Side-chain swaps in a minibinder against a RelE/StbE family toxin

The target is a type II toxin-antitoxin mRNA interferase toxin of the RelE/StbE family from Candidatus Beckwithbacteria, or possibly one domain of it: MTGKTVKIEFSSAFSRHLKKLNPQIRKKLPALMVIFSGDPFHRRLKTHKLTGKLKDKYTFSLAPNLRIVFTFIDNNQTALFIDIGAHNQVYR

The starting binder, a 65-residue miniprotein, is: SREARIAFLKAAREIVRKFAEVFKAPPEFEEERDTEQDKEENREFVRELEAMEAEAQRLLTIAEQ

Here is the predicted structure of the unmutated complex.
Amino acid sequence: MTGKTVKIEFSSAFSRHLKKLNPQIRKKLPALMVIFSGDPFHRRLKTHKLTGKLKDKYTFSLAPNLRIVFTFIDNNQTALFIDIGAHNQVYR
Amino acid sequence: SREARIAFLKAAREIVRKFAEVFKAPPEFEEERDTEQDKEENREFVRELEAMEAEAQRLLTIAEQ
């Protein structure tokens, strides 16, 4: 690991979705967030930038059918997690 | 390296704390629907998060020696 980490913050919408996640999936999320904090573009996350109406946002994979939407704030020192949902739900 | 390990452990501790805050927070007024099983699952998850935080803190104490 490089010794630098990205801080993570939750929107209120993200927190609401997190509380409703399948328990087995939510147990995996802390480890994925640790990976994310070390490298938001780590291969396992399959992170990519969104286009169109979401052009300032990114998404990464939580599970085969679930993705997290986030954006960078504070000069890219912090990632704000905005939403969790199925692939077709987070893209429109 | 030692520095990378410390940074990793601090990030893990912070993430677990942030998760615990979400699950310890009282339900919003309009969304309260918990069954007793839901309440038990929530308490168990909070205990797991607290154990993870304690372990991260233990490892940090060792790494920072």
């Amino acid at each position: 690991m490089t010794g630098k980490t990205v801080k993570i913050e939750f929107s209120s919408a993200f927190s609401r979705h997190l509380k409703k996640l399948n328990p087995q999936i939510r147990k995996k999320l802390p480890a994925l967030m640790v990976i994310f904090s070390g490298d938001p573009f780590h291969r396992r996350l399959k992170t990519h930038k969104l286009t169109g109406k979401l052009k300032d946002k990114y998404t990464f994979s939580l599970a085969p059918n679930l993705r997290i939407v986030f954006t960078f704030i504070d000069n890219n020192q912090t990632a704000l997690f905005i939403d969790i949902g199925a692939h077709n739900q987070v893209y429109r | 390296s030692r520095e990378a390990r410390i940074a990793f452990l601090k990030a893990a501790r912070e993430i677990v704390r942030k998760f615990a805050e979400v699950f310890k927070a009282p339900p919003e007024f309009e969304e309260e629907r918990d069954t007793e099983q839901d309440k038990e699952e929530n308490r168990e998850f909070v205990r797991e998060l607290e154990a993870m935080e304690a372990e991260a803190q233990r490892l940090l104490t060792i790494a920072e020696q």

The site combines a strand of the target (I8 to F10), its N-terminal loop, and helical residues between S15 and G38. From the binder's first helix, I15, F19, V22 and F23 cover a largely hydrophobic surface that includes target I8, F10, L18, P30, M33 and V34. From the second helix, F45 and E48 meet target R26 and K27.

All structures and outcomes here are computed predictions, untested by experiment. Each design is built on the best so far, called the current lead, and compared with it.

As a result of F8W and V22M, predicted affinity falls below that of the starting binder. Binder W8 reaches beyond target V34 to I35 and G38, while M22 trades packing against target K19 for a backbone hydrogen bond. Binder I15 and K18 each lose some packing, so the larger side chains may disturb the seating of the helix. Neither swap is kept.

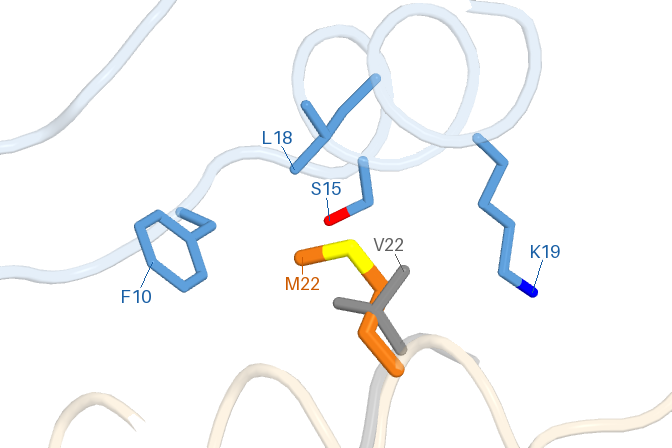
V22M beside target F10, S15, L18 and K19, with the old side chain gray, the new one orange and target residues blue. In every panel, a dashed line is a polar contact in that particular model; a bond that most other predictions lack is treated as absent in the text.

In the presence of E31Y and M52E, modelled binding appears essentially unaffected. Binder E31 has no stable partner, and tyrosine there only grazes target K20. Glutamate at 52 gives up a faint contact with target P30. Little is gained or lost, and the starting binder remains the current lead.

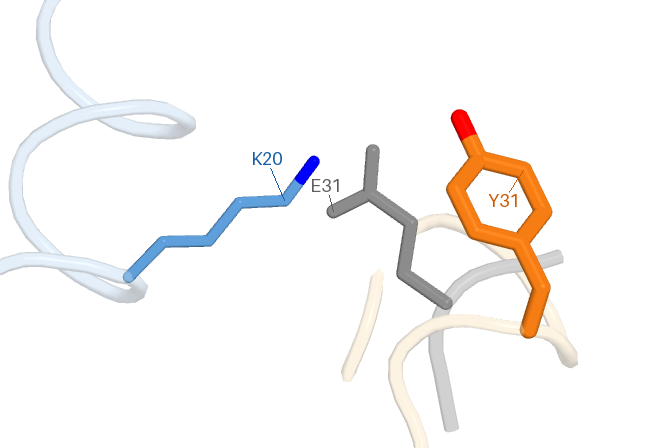
E31Y near target K20, with the old binder laid onto the new pose.

The A7L, V22D mutant shows greatly diminished predicted binding. Binder A7 had rested against target G3, and V22 against target F10, S15, L18 and K19, but the mutant cannot be placed reliably. Burying a charged aspartate beside nonpolar residues is a plausible cause, though leucine may also crowd position 7. Both swaps are dropped.

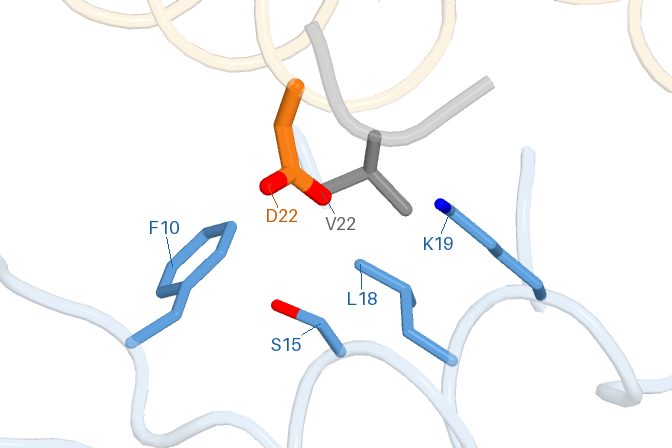
V22D with target F10, S15, L18 and K19.

As a result of F19L, predicted affinity increases greatly. Leucine keeps the contacts with target F10, L29, P30 and M33 and lets go of target L18. On the binder's second helix, E41 gains a backbone hydrogen bond to target R26 and M52 settles against target P30, which binder I15 releases. The smaller hydrophobic side chain may let both helices sit better. This design becomes the current lead.

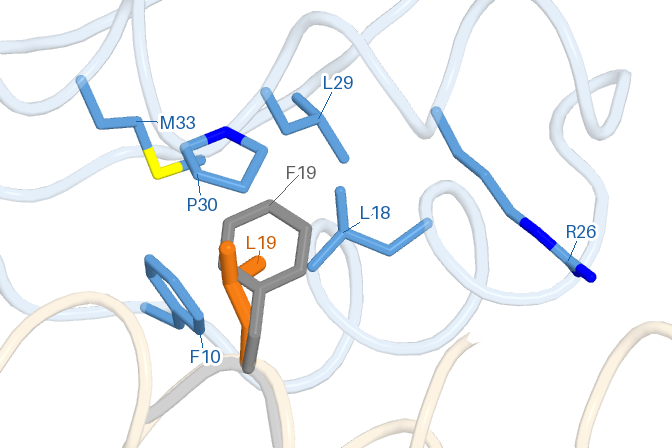
F19L among target F10, L18, R26, L29, P30 and M33.

With V22S present, computed binding appears sharply diminished. Serine makes a backbone hydrogen bond to target K19 but loses all of valine's packing against target F10, S15, L18 and K19. A new hydrogen bond from binder N42 to target R26 does not compensate. Because this swap comes alone, it is good evidence that position 22 needs nonpolar surface, and valine stays.

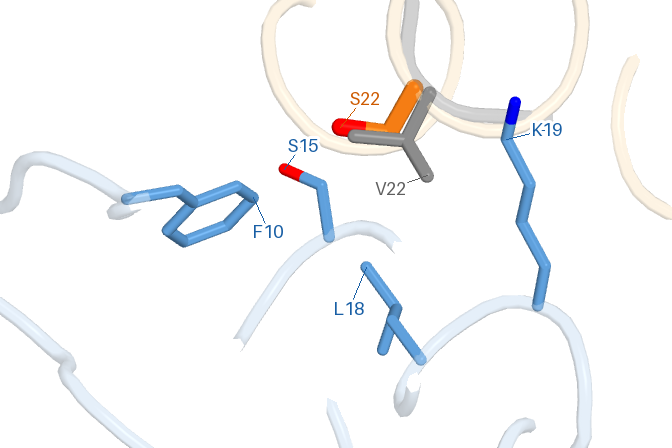
V22S with target F10, S15, L18 and K19.

The F8H, E32D mutant has enhanced predicted binding. Histidine loosens the contact with target V34. In the binder's loop, E32 had only brushed target K20, whereas D32 forms salt bridges with target R16 and K20, and binder E31 now pairs with that arginine too. The shorter acid may position the loop better against this basic patch, although the two swaps are not separated. Both enter the current lead.

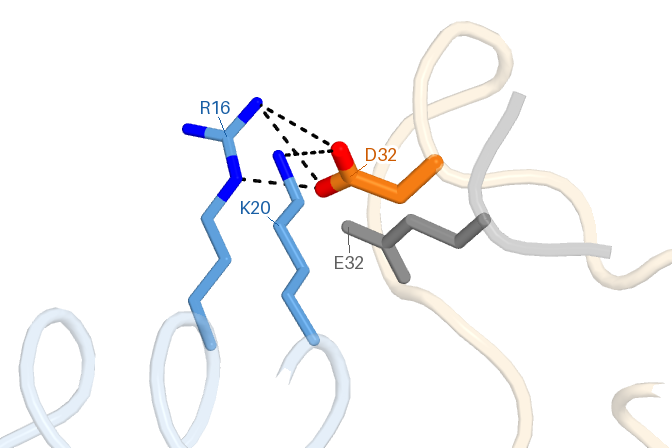
E32D with target R16 and K20.

As a result of A12Y and P27M, expected affinity drops steeply. Each turns a marginal contact into real packing, Y12 with target V34 and M27 with target K19. However, binder F29, E31 and D32 all lose interactions with target R16. The added bulk may displace the loop, costing more than it gains locally, and the pair is discarded.

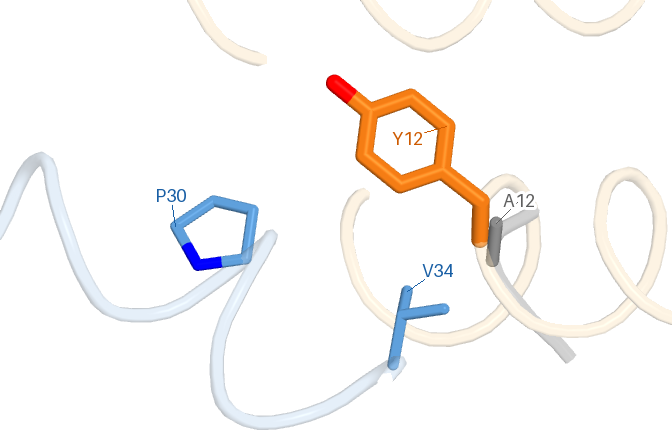
A12Y with target P30 and V34.

In the presence of A7Q and H8D, modelled binding appears diminished. Alanine had fitted against target G3, but glutamine only skims target G3 and T5. Aspartate loses even histidine's light touch on target V34. These polar replacements seem to loosen this end of the helix, and neither is retained.

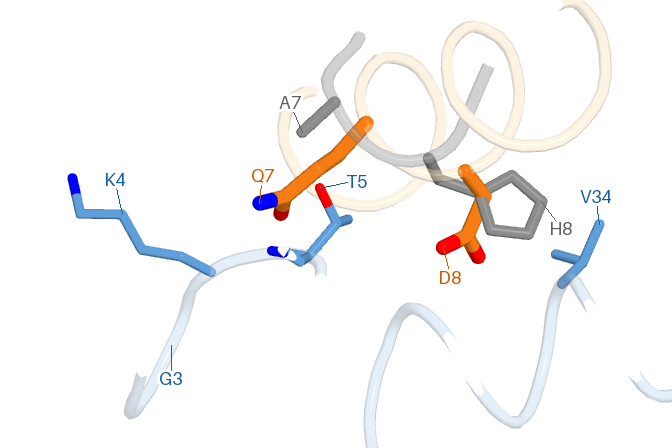
A7Q and H8D with target G3, K4, T5 and V34.

The A11L, P27K mutant is predicted to bind more weakly. Position 11 shifts from target T5 to S37, while position 27 stays on the fringe of target K19. Despite new hydrogen bonds elsewhere, binder A7, I15 and F29 lose their packing with target G3, I8 and R16, respectively. Leucine may be too large for the space alanine fills. The current lead stands.

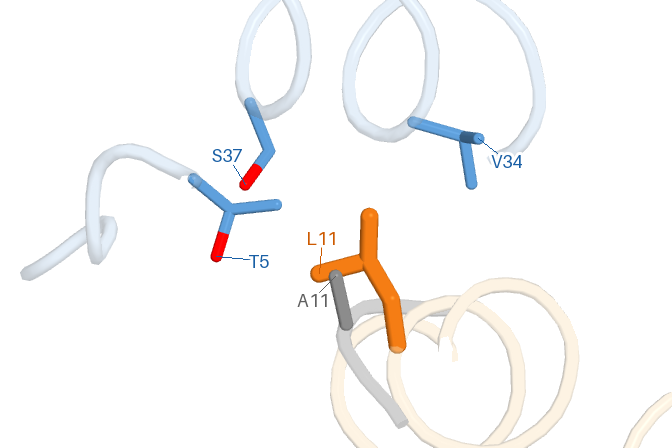
A11L with target T5, V34 and S37.

As a result of S1T and A11H, computed affinity decreases greatly. Threonine loses a slight contact with target T2. Histidine stays against target T5 and adds a hydrogen bond to the backbone of target V6, yet binder A7 leaves target G3, binder F23 leaves target K19, and binder E28 replaces E31 at target R16. Both larger residues tried at position 11 thus suggest crowding, though neither is tested alone. The swaps are dropped.

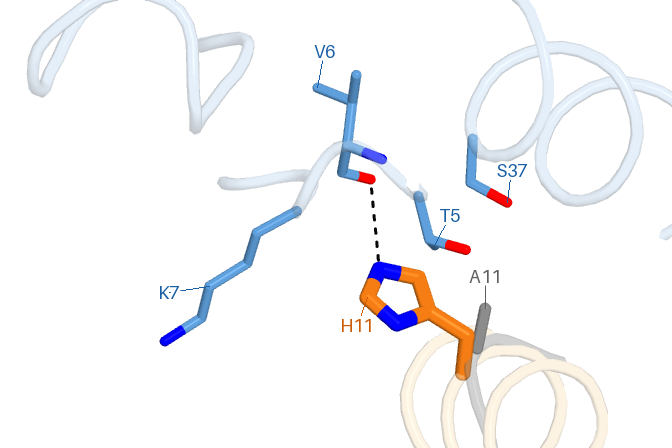
A11H with target T5, V6, K7 and S37.

With E41D and F45M in place, predicted binding appears about the same. Aspartate keeps the contact with target P23 and adds a backbone hydrogen bond to target R26. Methionine covers target R26 and P30, as phenylalanine did, and also K27. The second helix gains other contacts, but binder V22 loses target L18, perhaps offsetting them. The current lead is unchanged.

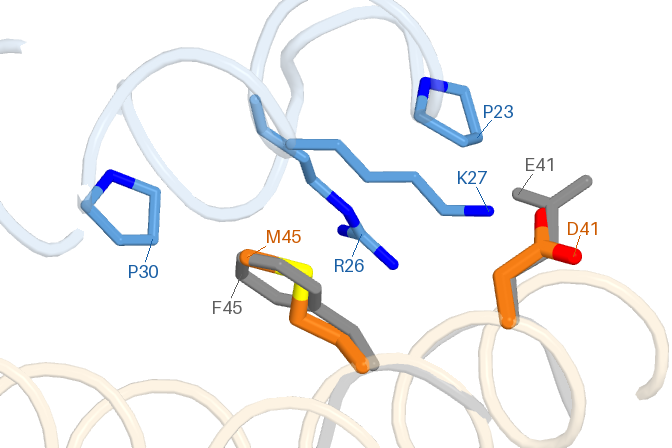
F45M and E41D with target P23, R26, K27 and P30.

For the I15S, F23L mutant, modelled binding is diminished. Binder I15 had spanned target I8, M33 and V34, and serine reaches only the first. Binder F23 had covered target L18, K19 and R26, and leucine keeps only the last. Lost hydrophobic coverage probably outweighs the new hydrogen bonds from binder H8 to the target backbone. Both original residues stay.

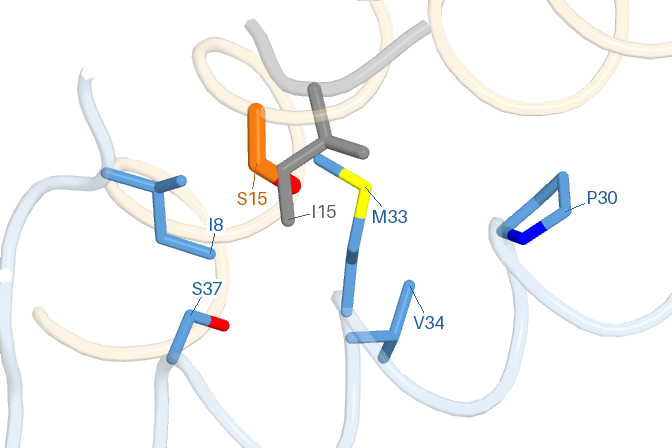
I15S with target I8, P30, M33, V34 and S37.

After F45Y, predicted affinity holds. Tyrosine still lies against target R26 and hydrogen bonds to its backbone, but no longer covers target P30. A polar group must shed water to make such a bond, which may be why the exchange brings no clear gain. The current lead keeps F45.

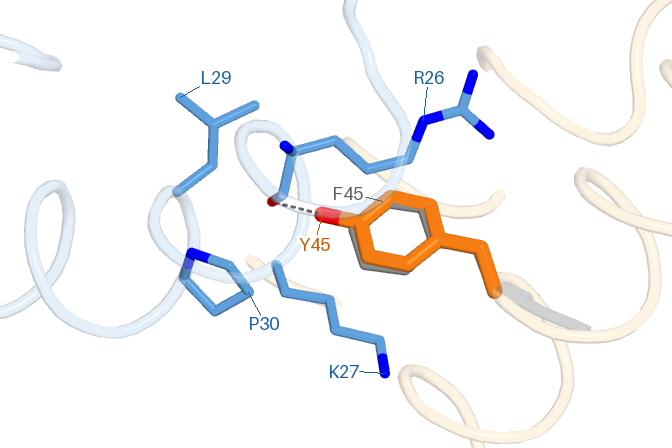
F45Y with target R26, K27, L29 and P30.

In the presence of V16F and D34E, computed binding appears enhanced. Valine had scarcely reached target P30, while phenylalanine lies against target P30 and V34. Glutamate, one carbon longer than aspartate, turns a glancing contact with target K19 into a salt bridge. Binder H8 also engages the target's N-terminal loop, as a few contacts lapse elsewhere. Either swap could help by closing a gap, and both join the current lead.

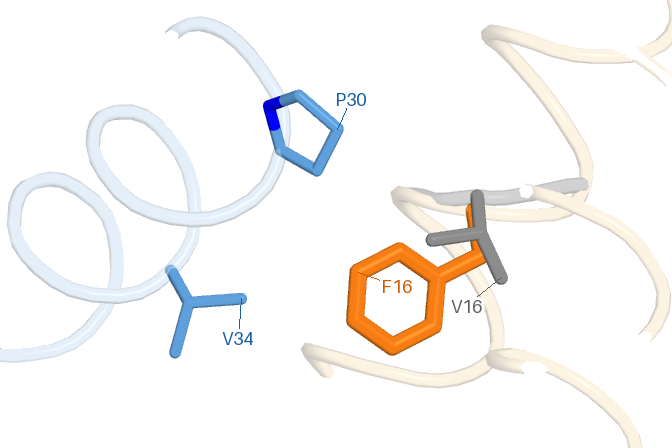
V16F with target P30 and V34.

The K18T, E41F mutant roughly preserves predicted binding. Threonine keeps target F10 but forfeits the salt bridge with target E9. Phenylalanine adds contact with target P23 and retains the backbone hydrogen bond to target R26. The salt bridge may be worth little, or the two changes may cancel. Neither is carried forward.

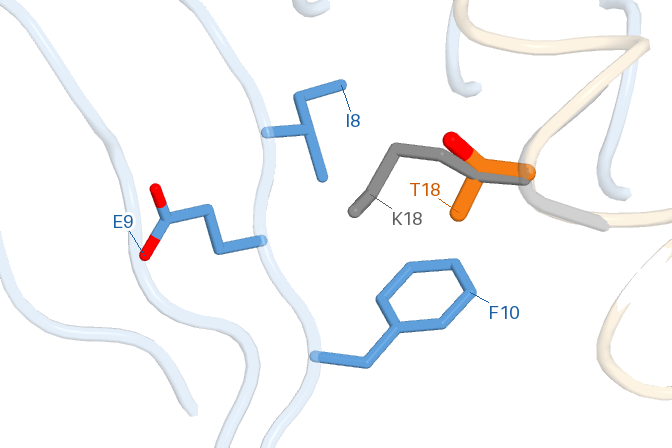
K18T with target I8, E9 and F10.

As a result of H8F and L19K, expected affinity falls sharply. Binder H8 had engaged target M1, T2 and T5, and L19 target F10, P30 and M33, but no dependable arrangement emerges for the mutant. Earlier leads accommodate F8, so the likelier cause is lysine's charge in the hydrophobic center. The current lead stands.

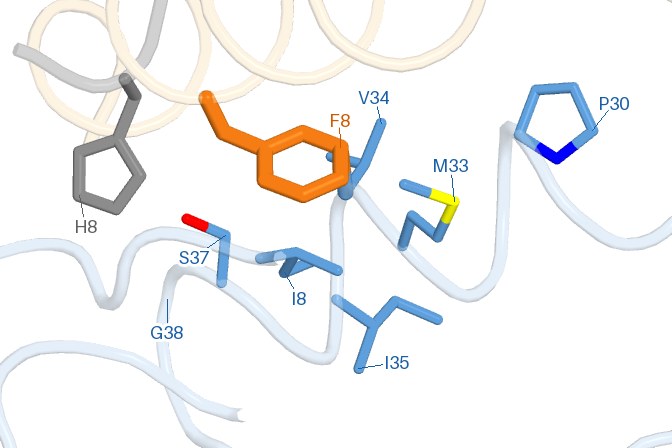
H8F with target I8, P30, M33, V34, I35, S37 and G38.

In the presence of H8I and F45M, modelled binding appears little changed. Isoleucine leaves the target's N-terminal loop for target V34, while binder A4 picks up target M1. Methionine meets the same target residues as phenylalanine, R26, K27 and P30, suggesting that an aromatic ring is optional here. The swaps are not adopted.

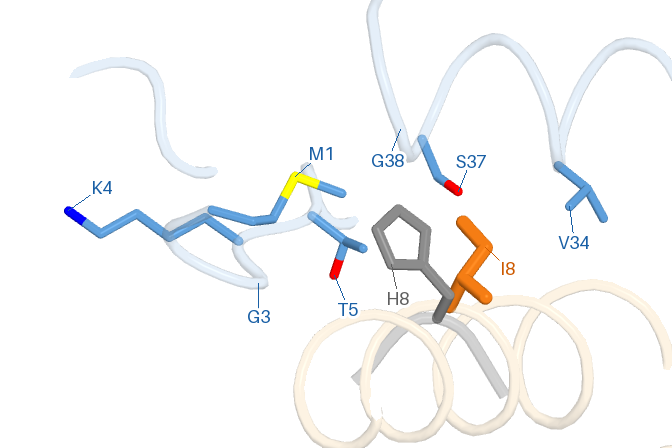
H8I with target M1, G3, K4, T5, V34, S37 and G38.

The H8L mutant leaves predicted binding about level. Leucine gives up target M1 and T5 and the hydrogen bond to the backbone of target T2. It rests instead against target V34, as binder A12 now does. Position 8 seems to have two comparable ways of meeting the target, and histidine is kept.

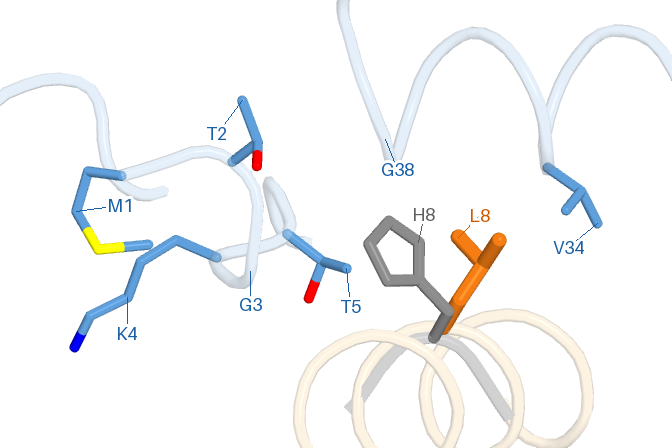
H8L with target M1, T2, G3, K4, T5, V34 and G38.

The best design overall carries F8H, V16F, F19L, E32D and D34E. Its interface is modelled with confidence, and it is predicted to bind far better than the starting binder: SREARIAHLKAAREIFRKLAEVFKAPPEFEEDRETEQDKEENREFVRELEAMEAEAQRLLTIAEQ

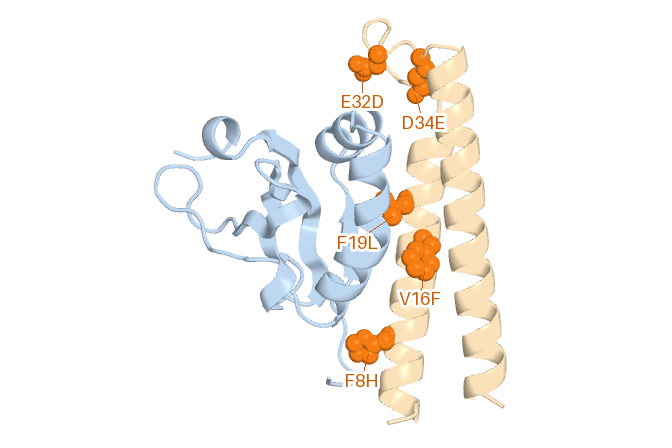
The final complex, with the target pale blue, the binder pale orange and side chains that differ from the start as orange spheres.

Against this target, the predictions favor a closely fitted hydrophobic face on the binder's first helix. The clearest preferences are leucine over phenylalanine at 19, facing target F10, P30 and M33, and valine over serine at 22, facing target F10 and L18. Paired swaps also support substantial nonpolar side chains at binder 15, 16 and 23, and an acidic loop in which E31, D32 and E34 meet target R16, K19 and K20.

Binder position 8 accepts histidine, leucine or isoleucine, and position 45 accepts phenylalanine, tyrosine or methionine against target R26. The predictions disfavor polar or charged residues at binder 15, 19 and 22, and bulky replacements for the alanines at 7, 11 and 12, although most of that evidence comes from paired swaps. An added contact is most promising when it leaves the hydrophobic center and the loop's salt bridges in place.